# Designing a minibinder for bacterial glutathione reductase

Target sequence: MNLELIRNALSSSDSESIQTLLDDEETVFWVDWREEDDVLVEYCEEILQTGELSAEELDADNEAGFELFVQYQERRIKVPLETGEGDRHITLVSINQVLKPDYEIRFCIDSNGSDTLAFLPLPTTDWQALESEFGEAVDKHFYRLSDKPNLFTDQVNF

Starting binder: SRKMSEAARKKLEKKLKKFWKKNRKARQAFKAENPALVAKVKGLSLSRRQILEKIYAAFYKKHPELLEEEQKLARARKAR

A model of the two together, with the target as the first chain:
């Protein structure tokens, strides 16, 4: 991950520095709703390099035909897939839950309007340092994830 | 539950990431080259997901090789 690209985007807010950040695959990862949920965990781990974040998809005799688990260190949670279909958004929320309090994924607001959405995972201490330096500009560019709204299915105004 | 080695799994992950990057860029170019289609689909009373499905259908009609590549990677992923 490259904190300098993040700092440049926050300090200038110009389209060139934002695009440079969004193009950096070592800093942000992109999610298409057609992708598989467990692959998102792999994208996040490739950026964070924790050595301890992983996913497991198990065949199951349920409506969905599978169960998805996310694990980090001693913590393991089942992704709450409600409809039997995968859900990129709730998988991202589940990754955040298992990583808490060490890391946090936020949505890159500047990717909104694209078919594919960009996400930035950082250590919580790096989020705190950016918030201390840039204040409200952090929230202008990076949105905290919660169960609702669903970024992939709902109408969301930023 | 998965039988694939860690090295094989990581190689598949890199292929998936490279494919979705290529797909995203090709789709962005397709939308820029077809603004009337995009505007027409967005003017329908559809959810965000339904709009994206219509754009993907038109995109894959012009890029069947990318659909074939997606399906090949999906089969490889299921086998892991």
């Amino acid at each position: 991950m490259n904190l300098e690209l993040i700092r440049n985007a926050l300090s200038s807010s110009d389209s060139e520095s934002i695009q440079t950040l969004l193009d950096d695959e070592e800093t942000v990862f992109w999610v298409d709703w057609r992708e598989e949920d467990d692959v998102l965990v792999e994208y996040c781990e490739e950026i964070l390099q924790t050595g301890e974040l992983s996913a497991e998809e198990l065949d199951a005799d349920n409506e969905a035909g599978f169960e998805l688990f996310v694990q980090y260190q001693e913590r393991r949670i089942k992704v709450p897939l409600e409809t039997g279909e995968g859900d990129r958004h709730i998988t991202l929320v589940s990754i955040n839950q298992v990583l808490k309090p060490d890391y946090e994924i936020r949505f890159c607001i500047d990717s909104n309007g694209s078919d594919t959405l960009a996400f930035l995972p950082l250590p919580t201490t790096d989020w705190q340092a950016l918030e201390s330096e840039f204040g409200e500009a952090v929230d202008k560019h990076f949105y905290r994830l919660s169960d609702k709204p669903n970024l992939f299915t709902d109408q969301v105004n930023f | 539950s998965r039988k694939m080695s860690e090295a094989a799994r990581k190689k598949l992950e890199k292929k998936l990431k490279k494919f979705w990057k290529k797909n995203r860029k090709a789709r962005q170019a397709f939308k820029a080259e077809n603004p009337a289609l995009v505007a027409k689909v967005k003017g329908l009373s559809l959810s965000r997901r339904q709009i994206l499905e219509k754009i993907y259908a038109a995109f894959y009609k012009k890029h069947p090789e990318l659909l074939e590549e997606e399906q090949k990677l999906a089969r490889a992923r299921k086998a892991r």

Every structure and outcome here is a computed prediction, with no lab measurement behind it.

## Mutant 1

Q: Is the binder replacement N23R predicted to strengthen or weaken binding?

A: To weaken it. N23, in binder helix 1, has no steady target contact, so no lost bond explains the result. The mutant cannot be placed confidently, and the starting binder remains the parent sequence.

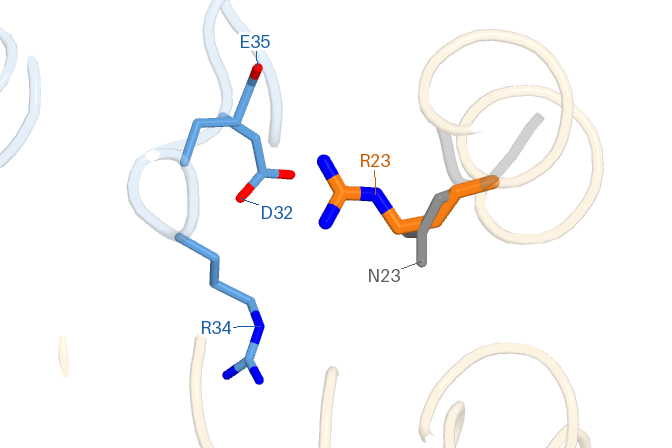
N23R laid onto the parent's pose near target D32, R34 and E35, with the old side chain gray, the new one orange and target residues blue. In every panel, a dashed line is a polar contact in that particular model; some don't hold up in repeat predictions, and the text doesn't count them.

## Mutant 2

Q: Would K31R be expected to bind less well than the parent sequence?

A: Yes, weaker binding is expected. K31, in helix 1, rests against target D115 and forms a salt bridge with it. Arginine keeps the charge, yet no reliable pose emerges, leaving the cause unclear.

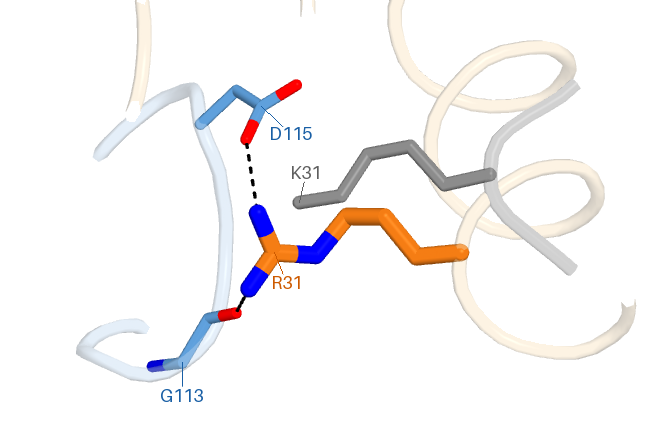
K31R with target G113 and D115.

## Mutant 3

Q: Do R2P, R27Q and P35A make a better predicted binder?

A: No, a worse one. Loop residue R2 and helix 2's P35 have no steady contacts, but helix 1's R27 bridges to target D32 and D115 and hydrogen-bonds to T116. Losing its charge may matter, though the pose is uncertain and three replacements come together.

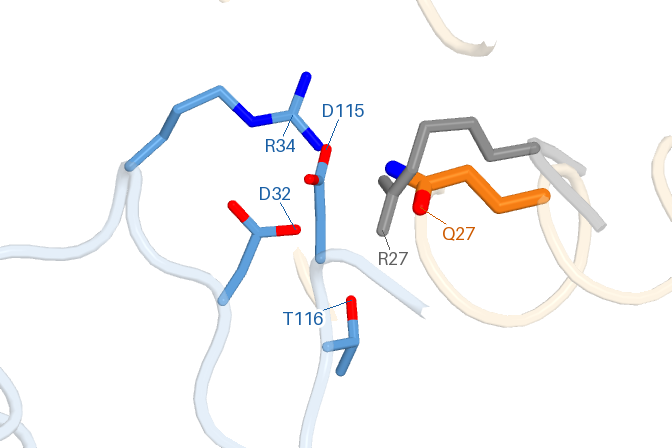
R27Q with target D32, R34, D115 and T116.

## Mutant 4

Q: By your best estimate, do E13D, L16F and R24I strengthen, weaken or preserve predicted binding?

A: They greatly weaken it, by this estimate. In helix 1, E13 sits near like-charged target E42 and E46, L16 grazes target V39 and Y43, and R24 lies against target W30 and T116. Aspartate keeps the unfavorable charge, and branched isoleucine lacks arginine's reach. Without a dependable pose, blame cannot be assigned.

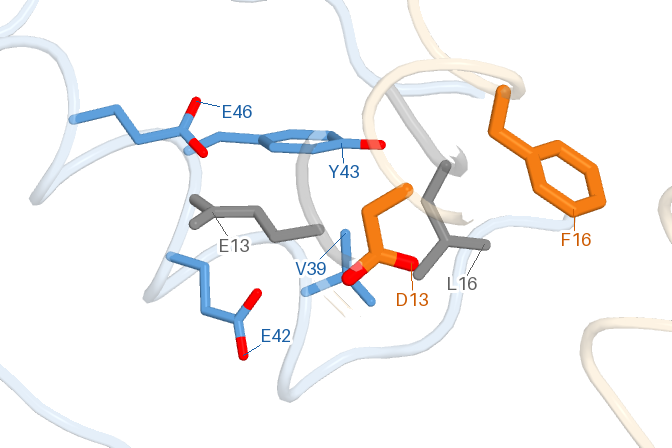
E13D and L16F with target V39, E42, Y43 and E46.

## Mutant 5

Q: Are M4L and K31R predicted to strengthen or weaken binding?

A: To weaken it. Loop residue M4 has no steady contact, and K31's salt bridge to target D115 is again at stake. As with K31R alone, the placement is uncertain; M4L brings no rescue.

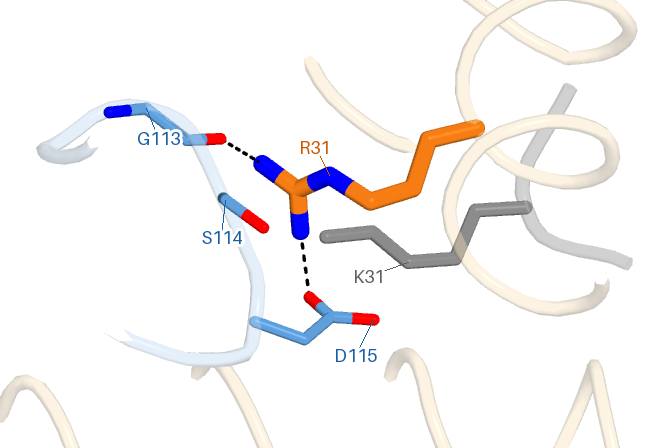
K31R with target G113, S114 and D115.

## Mutant 6

Q: Would R24Y be expected to bind less well than the parent sequence?

A: Yes, weaker binding is expected. R24 lays a long, flexible, positive side chain against target W30 and T116. A stiff, neutral ring may fit there poorly, though no trustworthy pose confirms this.

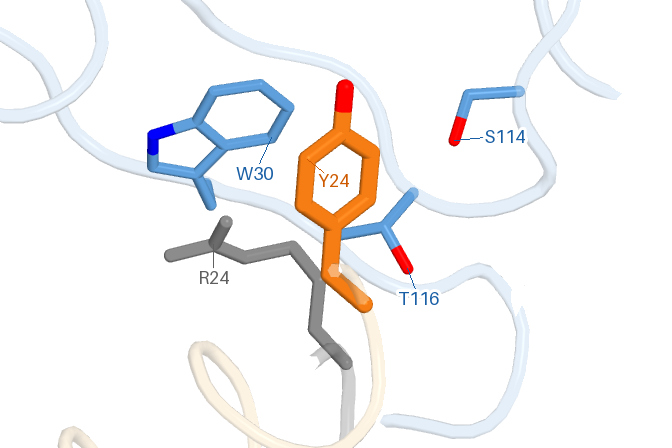
R24Y with target W30, S114 and T116.

## Mutant 7

Q: Do R27Q and R77L improve the predicted binder?

A: No, they worsen it. R27 pairs with target D32 and D115, while helix 4's R77 pairs with target E36 and D38 and touches V39. Removing two positive charges that face this acidic surface plausibly hurts, but the mutant's pose is unresolved.

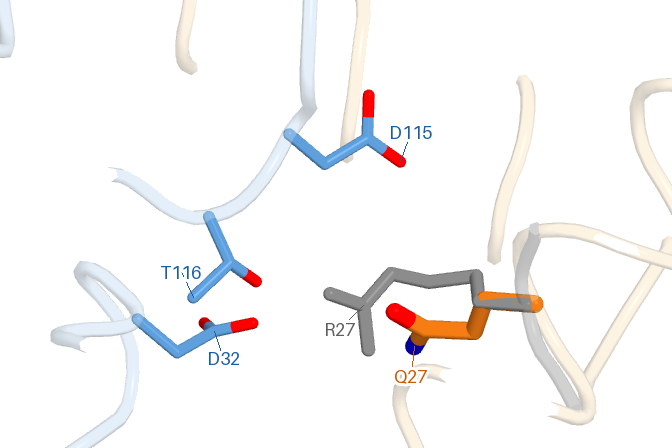
R27Q laid onto the parent's pose, with target D32, D115 and T116.

## Mutant 8

Q: What is your best estimate for K31R, F59L and K78A together?

A: Stronger binding is predicted, making this the parent sequence. The binder shifts, and R31 leaves target D115 to pack against target G113 and hydrogen-bond to its backbone. Binder K10, K25 and Q28 gain target E42, D23 and Q19 respectively, while K17 and R27 lose their bridges to target E46 and D32.

Positions 59 (helix 3) and 78 (helix 4) have no steady contacts before or after. Since K31R alone fares worse, one or both of these replacements appear to help indirectly.

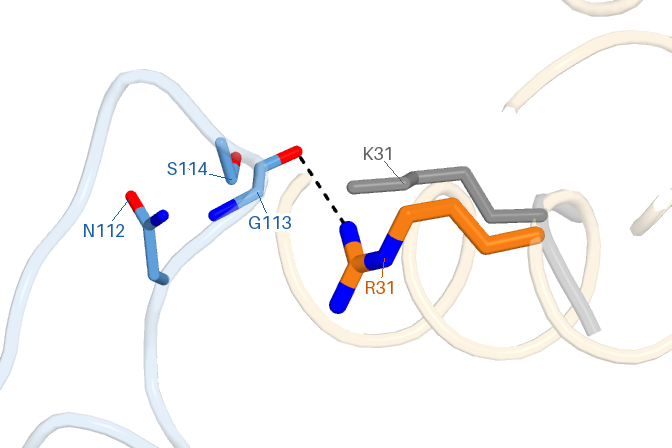
K31R with target N112, G113 and S114, the old binder laid onto the new pose.

## Mutant 9

Q: Are K21Q, R24Q and R77I predicted to strengthen or weaken binding?

A: To weaken it greatly. In the parent sequence, helix 1's K21 and R24 both bridge to target E25, and R77 hydrogen-bonds to target R34's backbone. Neutral side chains cannot form those salt bridges, nor can isoleucine's make that hydrogen bond. These losses may add up, though the pose is uncertain.

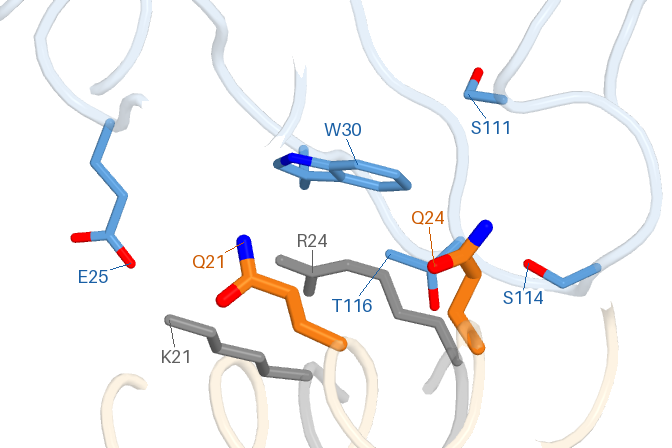
R24Q and K21Q with target E25, W30 and T116.

## Mutant 10

Q: Would E13K with Q28E be expected to bind less well than the parent sequence?

A: No, much better binding is expected, and both are carried forward. E13 sits near like-charged target E42; K13 instead bridges to it, taking over from binder K10, and packs against target V39. In helix 1, Q28's hydrogen bond to target Q19 gives way to E28's glancing contact with target Q19 and W30. Binder L46 and R48 also gain hydrogen bonds to target Q155 and F152. Turning repulsion into attraction is the likeliest explanation, although neither replacement is isolated.

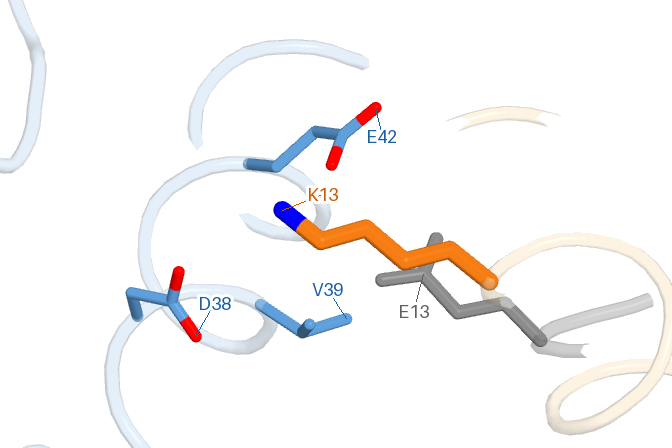
E13K with target D38, V39 and E42.

## Mutant 11

Q: Do R2K, S45G and R48G make a better predicted binder?

A: No, a much worse one. Helix 3's R48 hydrogen-bonds to target N112 and the backbones of S114, L151 and F152, and packs along F152 to D154. Glycine, with no side chain, hardly reaches the target, and the pose shifts. K2 loses R2's bridge to target E57, while loop residue G45 gains a backbone bond to target V156. Losing R48's network probably matters most.

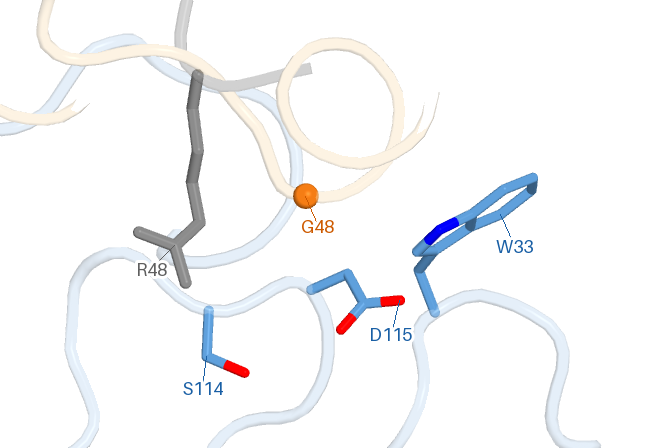
R48G with target W33, S114 and D115, the old binder laid onto the new pose.

## Mutant 12

Q: By your best estimate, does A74L strengthen, weaken or preserve predicted binding?

A: It strengthens it, by this estimate, and joins the parent sequence. Neither residue at this helix 4 position steadily touches the target, and binder R2 loses its bridge to target E57. The contacts do not explain the gain; leucine might steady the binder's own fold.

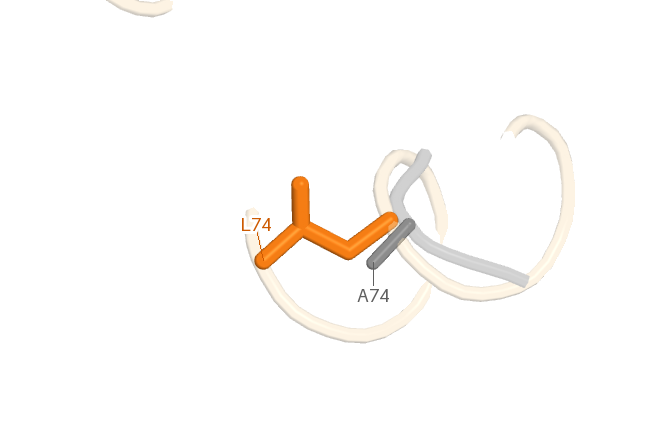
A74L, with no target residue close enough to draw.

## Mutant 13

Q: Are W20R, R27Q and R48G predicted to strengthen or weaken binding?

A: To weaken it greatly. Helix 1's W20 lies across target D32, R34 and E35; R20 replaces its broad ring with salt bridges to D32 and E35. Q27 trades R27's bridge to target D115 for hydrogen bonds to target S114 and D115. G48 makes only a backbone bond to target T153. The new polar contacts seemingly cannot repay the combined losses.

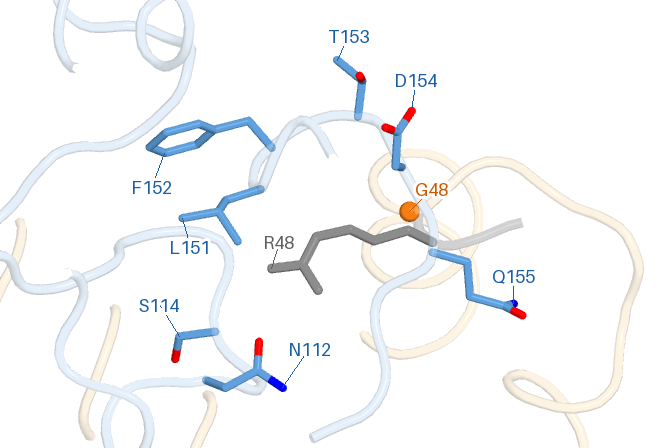
R48G with target N112, S114 and L151 to Q155.

## Mutant 14

Q: Would K13P with R48N be expected to bind less well than the parent sequence?

A: Yes, much weaker binding is expected. P13 loses K13's contacts with target V39 and E42, and proline may distort helix 1. In a shifted pose, N48 still hydrogen-bonds to target N112 and nearby backbone, but lacks arginine's charge and its packing against target T153 and D154. Either replacement could be responsible.

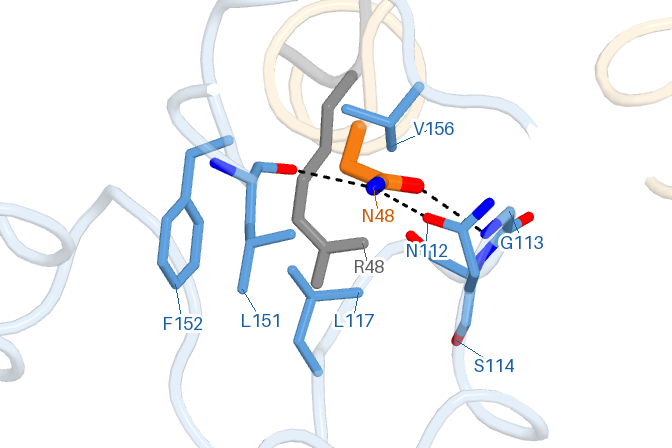
R48N with target N112, G113, L117, L151 and F152, the old binder laid onto the new pose.

## Mutant 15

Q: Do R27Y, K42N and R80I improve the predicted binder?

A: No, they worsen it. Y27 rests on target S114 and D115, avoiding R27's like charge near target R34 but losing the D115 salt bridge. Helix 4's R80 bridges to target E36, whereas I80 has no steady contact. Position 42, in helix 2, only brushes the target either way. The lost charge pairs are plausible causes.

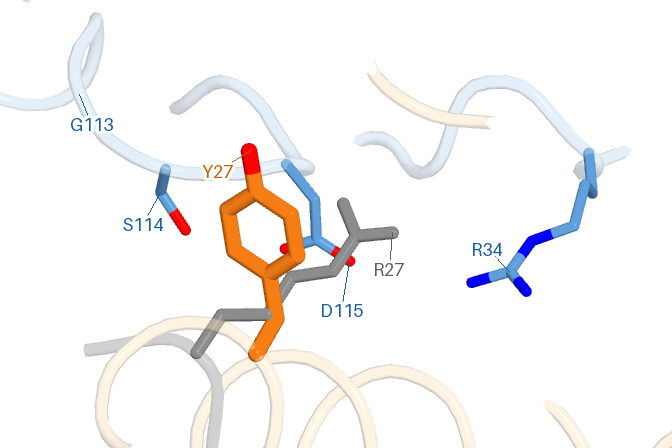
R27Y with target R34, G113, S114 and D115.

## Mutant 16

Q: What is your best estimate for R2K with Y56R?

A: Weaker binding is predicted. Position 2 has no steady contact either way. Helix 3's Y56 packs against target S114 and hydrogen-bonds to target G113's backbone. R56 instead bridges to target D115, but brings positive charge near target R34. Binder R31, L46 and R48 also lose contacts, suggesting that tyrosine helps seat this region.

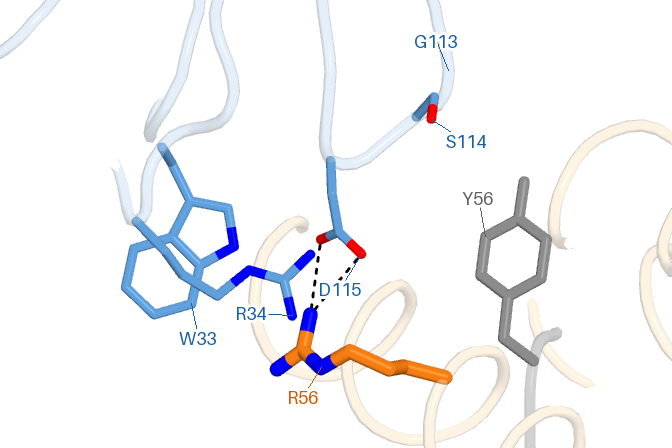
Y56R with target R34, G113, S114 and D115.

## Mutant 17

Q: Are K21E, R31I and R48K predicted to strengthen or weaken binding?

A: To weaken it greatly. E21 turns a salt bridge with target E25 into repulsion, and I31 loses R31's hold on target G113. K48 stays positive but bonds only to target L151's backbone, perhaps because lysine lacks arginine's broad hydrogen-bonding head. All three may contribute.

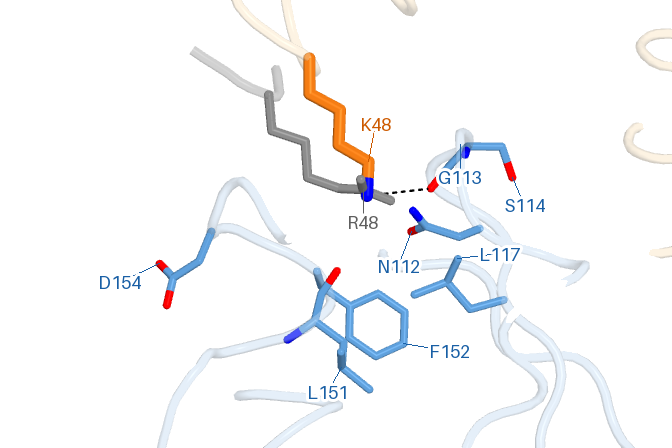
R48K with target N112, S114, L151, F152 and D154.

## Mutant 18

Q: Would E28L be expected to bind less well than the parent sequence?

A: Yes, far weaker binding is expected. E28 only skims target Q19 and W30, while L28 packs against target G113. The contacts do not explain so large a drop, though a hydrophobic side chain may suit this polar loop poorly.

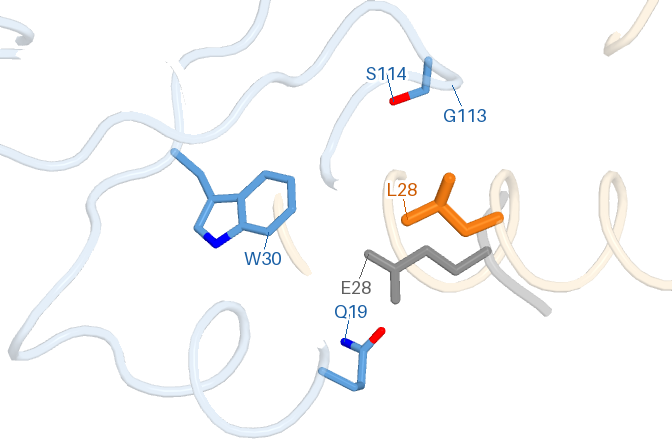
E28L with target Q19, W30, G113 and S114.

## Mutant 19

Q: Do E28K, L52M and E70D make a better predicted binder?

A: No, a much worse one. K28 gains a bridge to target D23. In helix 3, L52 rests on target S114 and D115, whereas M52 meets W33 and D115. In helix 4, shorter D70 keeps E70's bridge to target R34 but loses its packing. The binder shifts, breaking its K13 and K21 bridges to target E42 and E25, which may outweigh the new contacts.

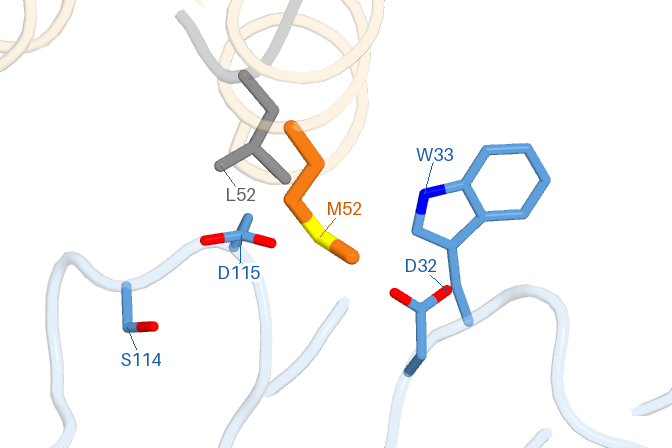
L52M with target W33, S114 and D115, the old binder laid onto the new pose.

## What the predictions favor

The best design is mutant 12, carrying E13K, Q28E, K31R, F59L, A74L and K78A. It has a confidently modelled interface and is predicted to bind far better than the starting binder.

Final binder: SRKMSEAARKKLKKKLKKFWKKNRKAREAFRAENPALVAKVKGLSLSRRQILEKIYAALYKKHPELLEEEQKLLRARAAR

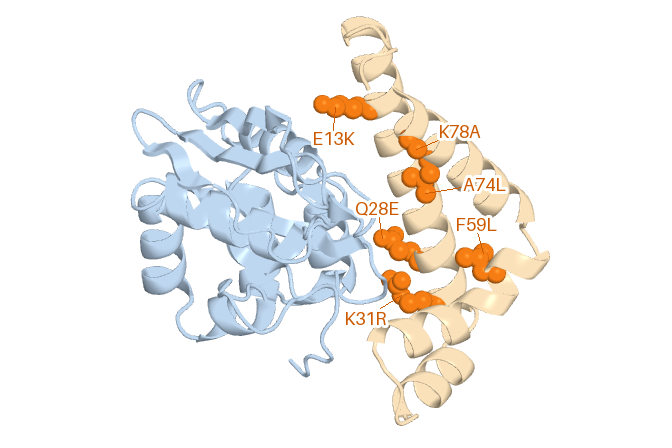
The final complex, target pale blue and binder pale orange, with side chains that differ from the start as orange spheres.

The predictions favor positive side chains facing the target's acids: binder K13, K17, K21, K25, R27 and R80 meet target E42, E46, E25, D23, D115 and E36 respectively. Target R34 instead takes an acid, binder E70, with binder R77 bonding to its backbone. Binder W20 supplies a broad ring across target D32, R34 and E35, and R24 a long side chain against target W30 and T116.

The target loops at N112 to D115 and F152 to Q155 favor hydrogen bonding and close packing, supplied by binder R31, R48, L52, Y56 and the L46 backbone. Every mutant replacing R48 is predicted to bind far worse, although each carries other replacements too. Away from the interface, leucine is favored at binder position 74.

The predictions argue against acids at binder positions 13 and 21, proline at 13, tyrosine at 24, leucine at 28, and giving up R27 or R48. Of these warnings, only those on R24Y and E28L rest on single replacements, so the others are less certain.